Student: The target is an Immunity protein 35 domain-containing protein from an Armatimonadota bacterium: MDETSPAVVGPVFRVTVPVTEKAAYDAVAEYLAHRTQHMELVIHQKPEFGLWIYYYQSAKYLRTHDISWALAGNGPILLDVTTGEAFLTGTAEPPAHYIAAYIRSRASKNGAVLGTDTMLGK

The starting nanobody, numbered sequentially along its chain, is: QVQLQESGGGLVQAGGSLRLSCAASGTTSNILGMGWYRQAPGKEREFVATISKVGSTKYADSVKGRFTISRDNAKNTVYLQMNSLKPEDTAVYYCAVFKESPGHGLHIQTYWGQGTQVTVSS

Predicted structure:
């Protein structure tokens, strides 16, 4: 992760590995229920290799298209399926920005564990 | 990218008034709405007021009747007129701009200003 683009906040919770889609979805839904004081939400899961990405929004905003009902700061939740750890993202950039930054940060940590920052290419 | 330029914060006696301004510049197409949030020490950031692209407004109950949000469409500028200020209104006030997010309909890009301090003395 480069120092000018903090990617994510967390982990904010953990799911037991090996992670199943149901266990992950249920944990995300429960976390969001508490965080939003049980607002009615729509949650869409998008699997990516090694990550499961959870987008969410106010159901009322989606039905009415009235921005006054929209959640602000609703960056998708990233669940790393190898660790079971879940992270929050931001909303100032598109989701792809935060996803790519997380993946780069993970790769940098793996390189440090292997003992050199120049041992592999990307 | 959207850049936000806030102004109008300061120190005021209880019962007084302040007017906050926030001008949006940069890539301002597809703005869905603008708003104001505030954060007091030790508290989470809370909603104050929003104004949609078509002029619909919504207010937090704690400010109804005292605060007015308005927008100058030609300048992409939002204002918050704050009257009858109370010590409880003391906070950092943040401007927010909401934009369509490319690539996913649940995600709304949210851009925040740097915040401006409002202090209401008793």
């Amino acid at each position: 992760m480069d120092e000018t683009s903090p990617a994510v906040v967390g982990p904010v919770f953990r799911v037991t590995v090996p992670v199943t889609e149901k266990a992950a979805y249920d944990a995300v839904a429960e976390y969001l229920a508490h965080r939003t004081q049980h607002m009615e939400l729509v949650i869409h899961q998008k699997p990516e290799f090694g990550l499961w990405i959870y987008y969410y929004q106010s159901a009322k905003y989606l039905r009415t298209h009235d921005i006054s009902w929209a959640l602000a700061g609703n960056g998708p939740i990233l669940l790393d399926v190898t660790t079971g750890e879940a992270f929050l993202t931001g909303t100032a950039e598109p989701p792809a920005h935060y996803i790519a930054a997380y993946i780069r940060s993970r790769a940098s940590k793996n390189g440090a564990v292997l003992g050199t920052d120049t041992m592999l290419g990307k | 990218q959207v850049q936000l330029q806030e102004s109008g914060g300061g120190l005021v006696q209880a019962g007084g008034s302040l007017r906050l301004s926030c001008a949006a510049s940069g890539t301002t197409s597809n703005i869905l709405g603008m708003g104001w949030y505030r954060q007091a020490p030790g508290k989470e950031r809370e909603f104050v007021a929003t104004i949609s692209k078509v002029g619909s407004t919504k207010y937090a109950d704690s400010v109804k009747g005292r605060f007015t949000i308005s927008r100058d469409n030609a300048k992409n500028t939002v204002y918050l007129q704050m009257n009858s200020l109370k010590p409880e209104d003391t906070a950092v006030y943040y401007c927010a701009v909401f934009k369509e997010s490319p690539g996913h309909g649940l995600h709304i890009q949210t851009y925040w200003g740097q915040g401006t301090q409002v202090t209401v003395s008793s």

Where do they meet?

Tutor: Mostly through the binder's CDR3 loop, which lies against target strand residues Tyr55 to Gln57, helix residues Tyr61 and Ile67, and loops around Ala72 and Thr91. The structures and binding effects are computed, so however plausible, they remain predictions. Each step is compared with the template, the best design so far.

Student: Do threonine in place of His107 and arginine in place of Thr110, both in CDR3, make this binder stickier?

Tutor: Yes, predicted stickier, and both enter the template. Thr107 keeps histidine's contact with target Pro95 but leaves Thr91. Arg110 trades a backbone hydrogen bond with Thr91 for a salt bridge to target Glu3 and packing on Ala72. Binder Ile108 and Gln109 also gain hydrogen bonds to the backbones of target Gly73 and Thr91, while those to Ala92 disappear. The loop may sit better, though neither edit can be credited alone.

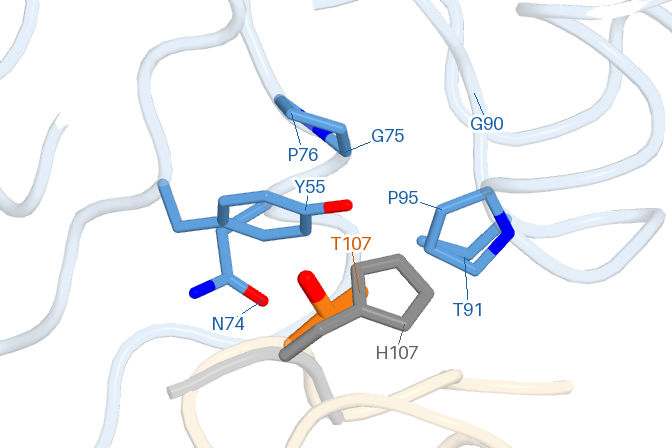
Threonine in place of His107 near target Thr91 and Pro95, with the old side chain gray, the new one orange and target residues blue. Here and below, any dashes link polar atoms that lie close in one sampled model; the text goes by what most predictions agree on, which may be fewer bonds.

Student: What is your best estimate for serine in place of Leu106 in CDR3: does it strengthen, weaken or preserve binding?

Tutor: Preserves it, by this estimate, so the template stands. Serine loses leucine's packing on target Tyr55, Tyr56, Gln57 and Leu62, yet keeps the backbone hydrogen bonds to Gln57 and Asn74. Perhaps the backbone matters more here.

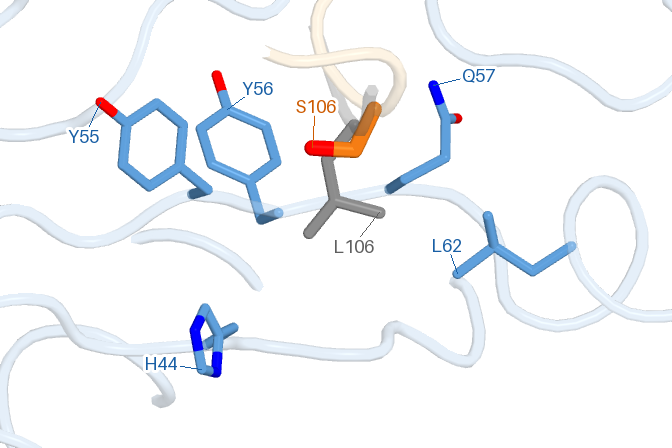
Serine in place of Leu106, beside target Tyr55, Tyr56, Gln57 and Leu62.

Student: Can leucine in place of Arg110 be regarded as beneficial?

Tutor: No, it is predicted to be inconsequential, and arginine stays. Leucine still rests on target Ala72 but cannot pair with Glu3, suggesting that salt bridge adds little.

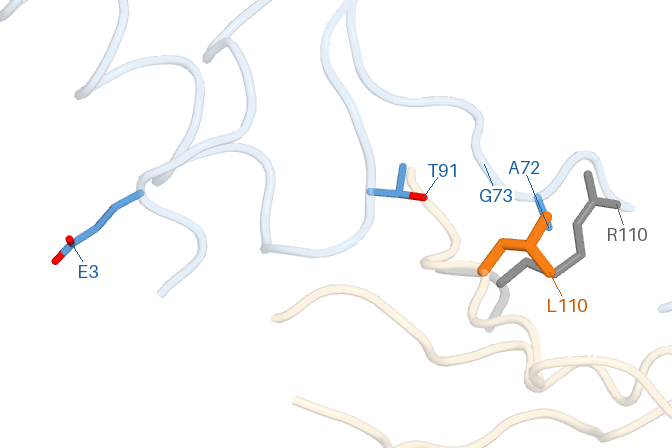
Leucine in place of Arg110, with target Glu3 and Ala72.

Student: Do leucine in place of Ser101 and valine in place of Ile108, both in CDR3, make it stickier?

Tutor: Yes, stickier in the model, and both are carried forward. Serine only grazed target Pro94 and Pro95, whereas leucine packs on Thr91 and Pro95, whose nonpolar surfaces plausibly suit it. Valine loses target Tyr61 but retains Ala72 and the backbone bonds to Gly73 and Asn74. Binder Gln109 adds a hydrogen bond to target Thr91, and Arg110 loses its salt bridge. This step cannot separate the edits.

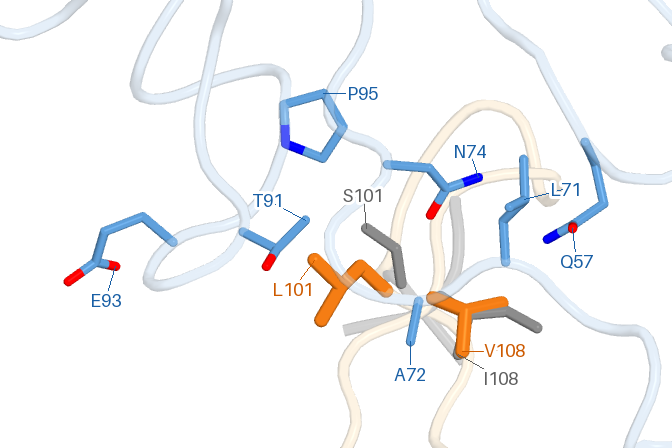
Leucine in place of Ser101 and valine in place of Ile108, with target Ala72, Asn74, Thr91 and Pro95.

Student: How would you estimate the effect of arginine in place of Leu32, in CDR1?

Tutor: It weakens binding, by this estimate, and is dropped. Both side chains merely brush target Tyr61 and Ile67, although binder Gln109 loses its bond to the backbone of target Thr91. The local contacts don't explain the decline.

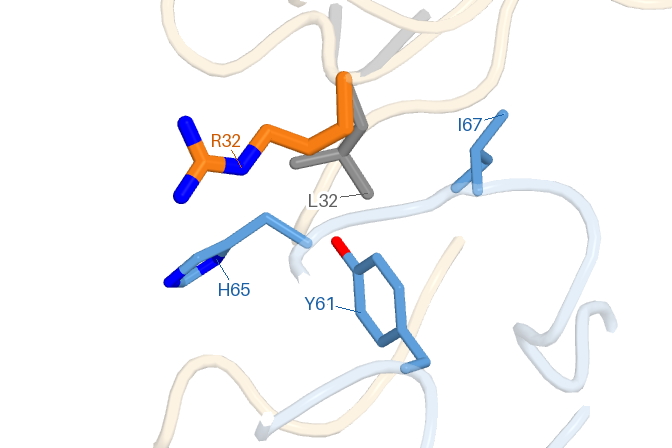
Arginine in place of Leu32, near target Tyr61 and Ile67.

Student: Are valine in place of Leu101 and methionine in place of Pro102, in CDR3, beneficial?

Tutor: No, the pair is predicted to be detrimental, so neither is kept. Leucine's packing on target Thr91 and Pro95, and proline's on Pro94, fade to glancing contacts. Gln109 again loses its bond to the target backbone. Valine may be too short, or the loop may miss proline's rigidity.

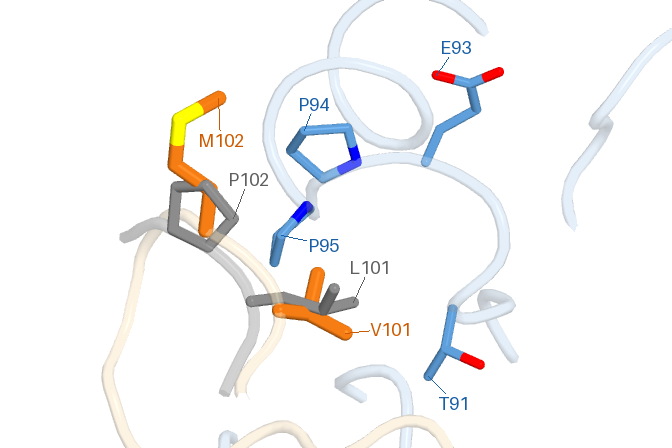
Valine in place of Leu101 and methionine in place of Pro102, along target Thr91, Pro94 and Pro95.

Student: Do isoleucine in place of Val108 and phenylalanine in place of Arg110 make it stickier?

Tutor: No, predicted far less sticky, and the template holds. Isoleucine regains target Tyr61, and phenylalanine packs on Ala72, which arginine now only skims. Yet Gln109, between them, loses its bond to the backbone of target Thr91. Extra packing is no guarantee of improvement.

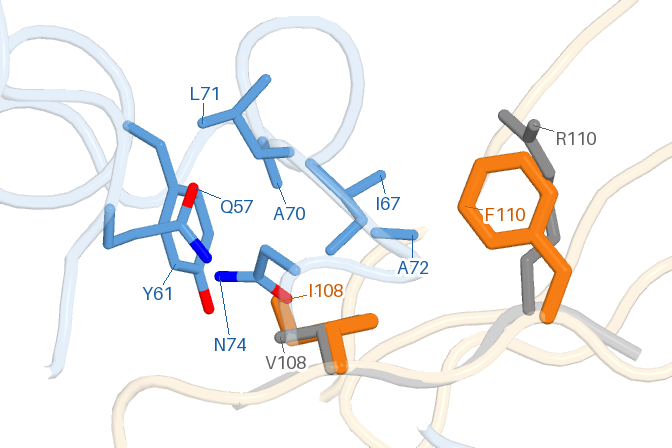
Isoleucine in place of Val108 and phenylalanine in place of Arg110, near target Tyr61 and Ala72.

Student: Does isoleucine in place of Val108, alone, strengthen, weaken or preserve binding?

Tutor: Preserves it, by this estimate, and valine stays. Isoleucine adds target Tyr61 and keeps the same backbone bonds. That implicates Phe110 in the previous loss, alone or in combination, perhaps because its rigid ring fits poorly. It also suggests Leu101 drove the earlier gain.

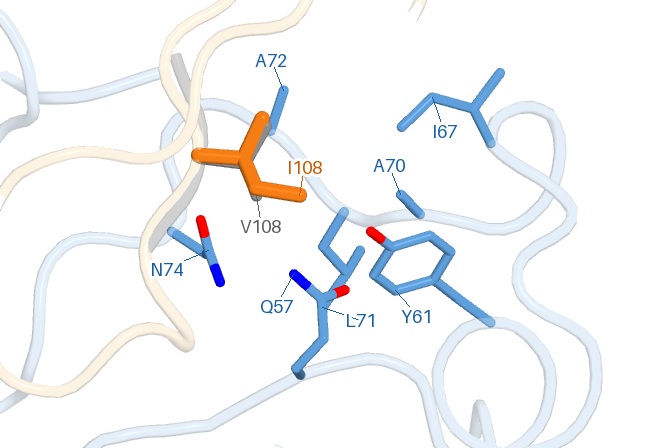
Isoleucine in place of Val108, with target Tyr61, Ala72 and Asn74.

Student: Can leucine in place of Pro102 be considered beneficial?

Tutor: No, it is inconsequential in the prediction, so proline remains. Leucine gives up target Pro94 and only grazes Pro95, while neighboring contacts reshuffle. Proline seems dispensable, which casts some suspicion on Val101 in the earlier pair, though methionine could behave differently from leucine.

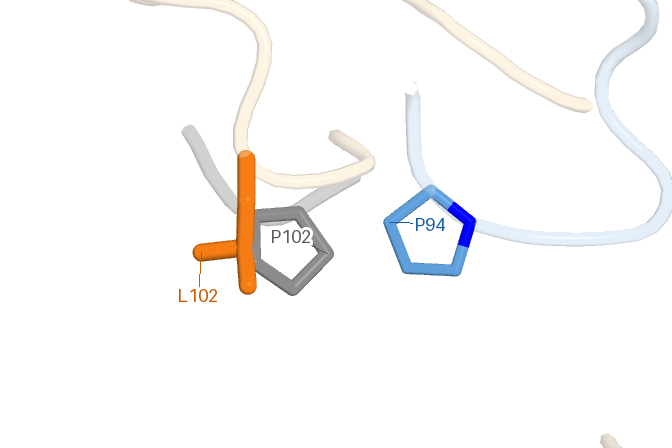
Leucine in place of Pro102, beside target Pro94.

Student: Does aspartate in place of Leu101 make the binder stickier?

Tutor: No, it is expected to be less sticky, and leucine stays. Aspartate touches target Pro95 but loses Thr91. The pose shifts, and binder Phe47, Thr50 and Phe98 lose their contacts around target Ile67 and Ser68. A charge probably suits this patch poorly, especially near target Glu93.

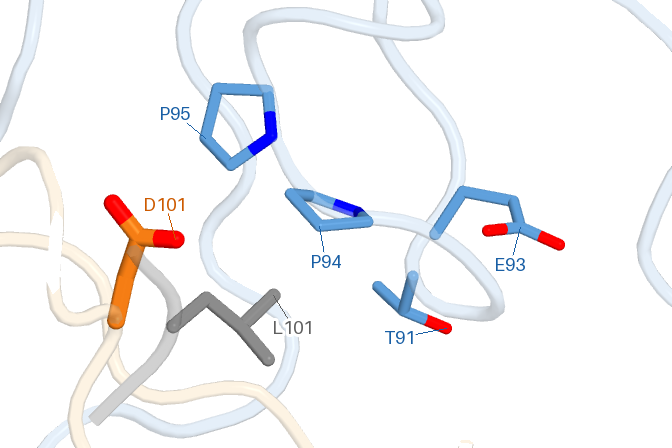
Aspartate in place of Leu101, with target Thr91, Glu93 and Pro95.

Student: What is your estimate for isoleucine in place of Leu32 together with leucine in place of Lys58, in CDR2?

Tutor: They weaken binding, by this estimate, and are discarded. Isoleucine packs more closely on target Tyr61 and Ile67, but Leu58 loses lysine's packing and salt bridge with Asp66, hardly reaching the target. That lost contact may be the cost, though either edit could be responsible.

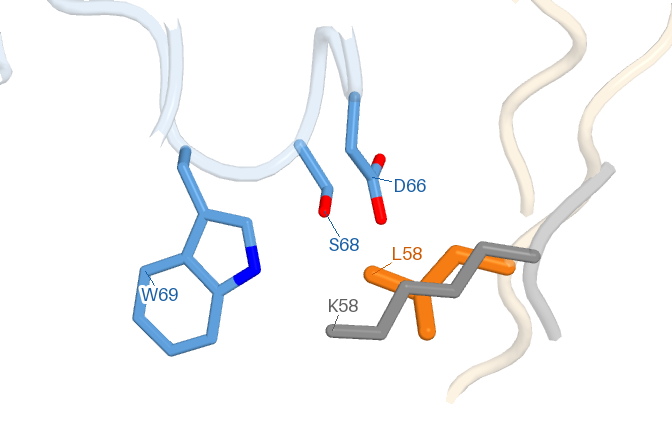
Leucine in place of Lys58, near target Asp66 and Ser68.

Student: Is asparagine in place of Ser52, in CDR2, beneficial?

Tutor: Yes, it is predicted to be beneficial, and it joins the template. Serine scarcely reached target His65, whereas asparagine hydrogen-bonds to its backbone. The longer polar side chain apparently spans the gap.

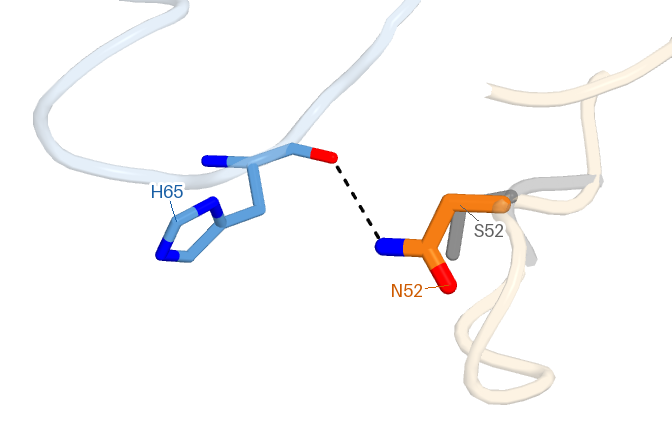
Asparagine in place of Ser52, beside target His65.

Student: Does methionine in place of Gly103, in CDR3, make it stickier?

Tutor: No, much less sticky as modelled, so glycine stays. Glycine had no lasting target contact, and methionine just brushes target Lys46, while binder Leu106 loses target His44 and Tyr56. Since serine was tolerated at 106, that lost packing is a weak explanation. The loop may need a backbone shape that glycine permits.

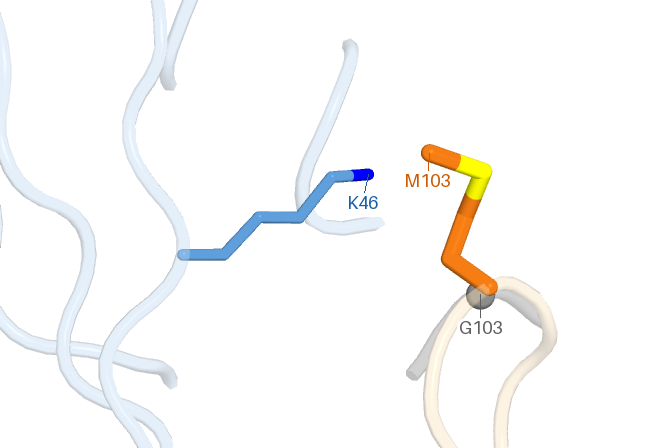
Methionine in place of Gly103, near target Lys46.

Student: Would you estimate that phenylalanine in place of Lys58 strengthens, weakens or preserves binding?

Tutor: Strengthens it, by this estimate, and it is adopted. The salt bridge goes, but the ring packs on both target Asp66 and His65. Positive charge therefore looks unnecessary. Reaching this loop may be what counts, which lysine and phenylalanine manage and leucine largely did not.

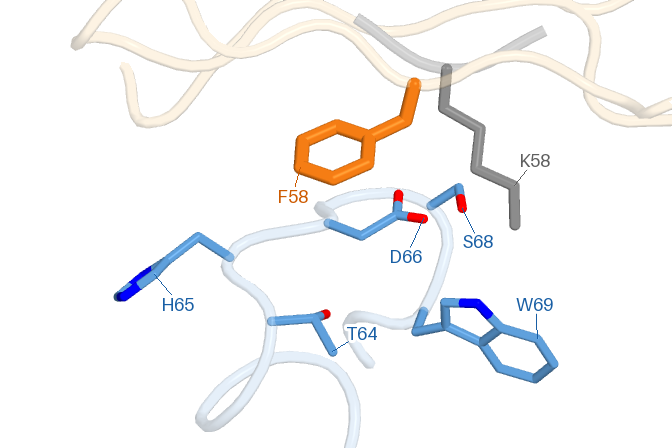
Phenylalanine in place of Lys58, with target His65 and Asp66.

Student: Can glycine in place of both Asn52 and CDR3's Phe98 be regarded as beneficial?

Tutor: No, it is predicted to be highly detrimental, and the template is unchanged. Asparagine bonded to the backbone of target His65, and phenylalanine packed on Ile67. With both side chains gone, no reliable pose emerges, so the new contacts are unknown and the blame cannot be divided.

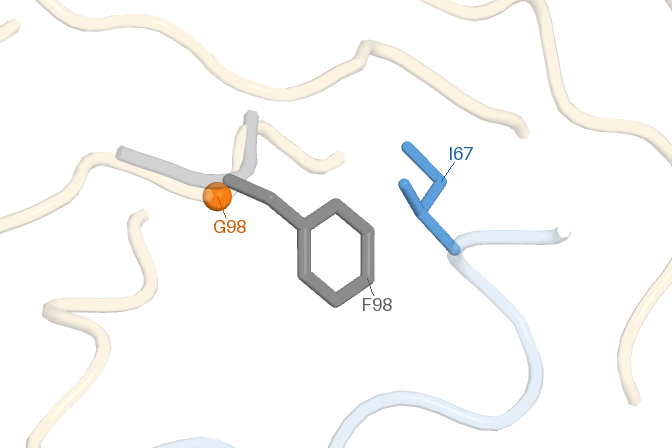
Glycine in place of Phe98 near target Ile67, with the variant laid onto the earlier design's pose.

Student: Which design is best overall?

Tutor: The one carrying Asn52, Phe58, Leu101, Thr107, Val108 and Arg110. Its modelled interface is confident, and it is predicted to bind far better than the start: QVQLQESGGGLVQAGGSLRLSCAASGTTSNILGMGWYRQAPGKEREFVATINKVGSTFYADSVKGRFTISRDNAKNTVYLQMNSLKPEDTAVYYCAVFKELPGHGLTVQRYWGQGTQVTVSS

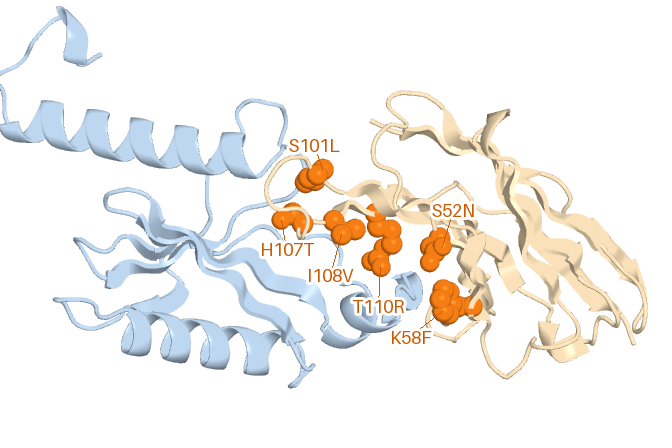
The final complex, with the target pale blue, the binder pale orange and side chains that differ from the start as orange spheres.

Student: What does this target want from a binder?

Tutor: The predictions favor a CDR3 held by backbone hydrogen bonds, from binder positions 106 and 108 to target Gln57, Gly73 and Asn74, with Gln109 bonding to target Thr91. They favor leucine at 101 against target Thr91 and Pro95, and glycine at 103. In CDR2 they favor asparagine at 52 for the backbone of target His65, and an aromatic ring at 58 over His65 and Asp66.

There is latitude for leucine at 102 or 110, serine at 106 and isoleucine at 108, and neither salt bridge appears essential. The predictions argue against arginine at 32, aspartate at 101, methionine at 103, probably phenylalanine at 110, and removing the side chains of Asn52 and Phe98 together.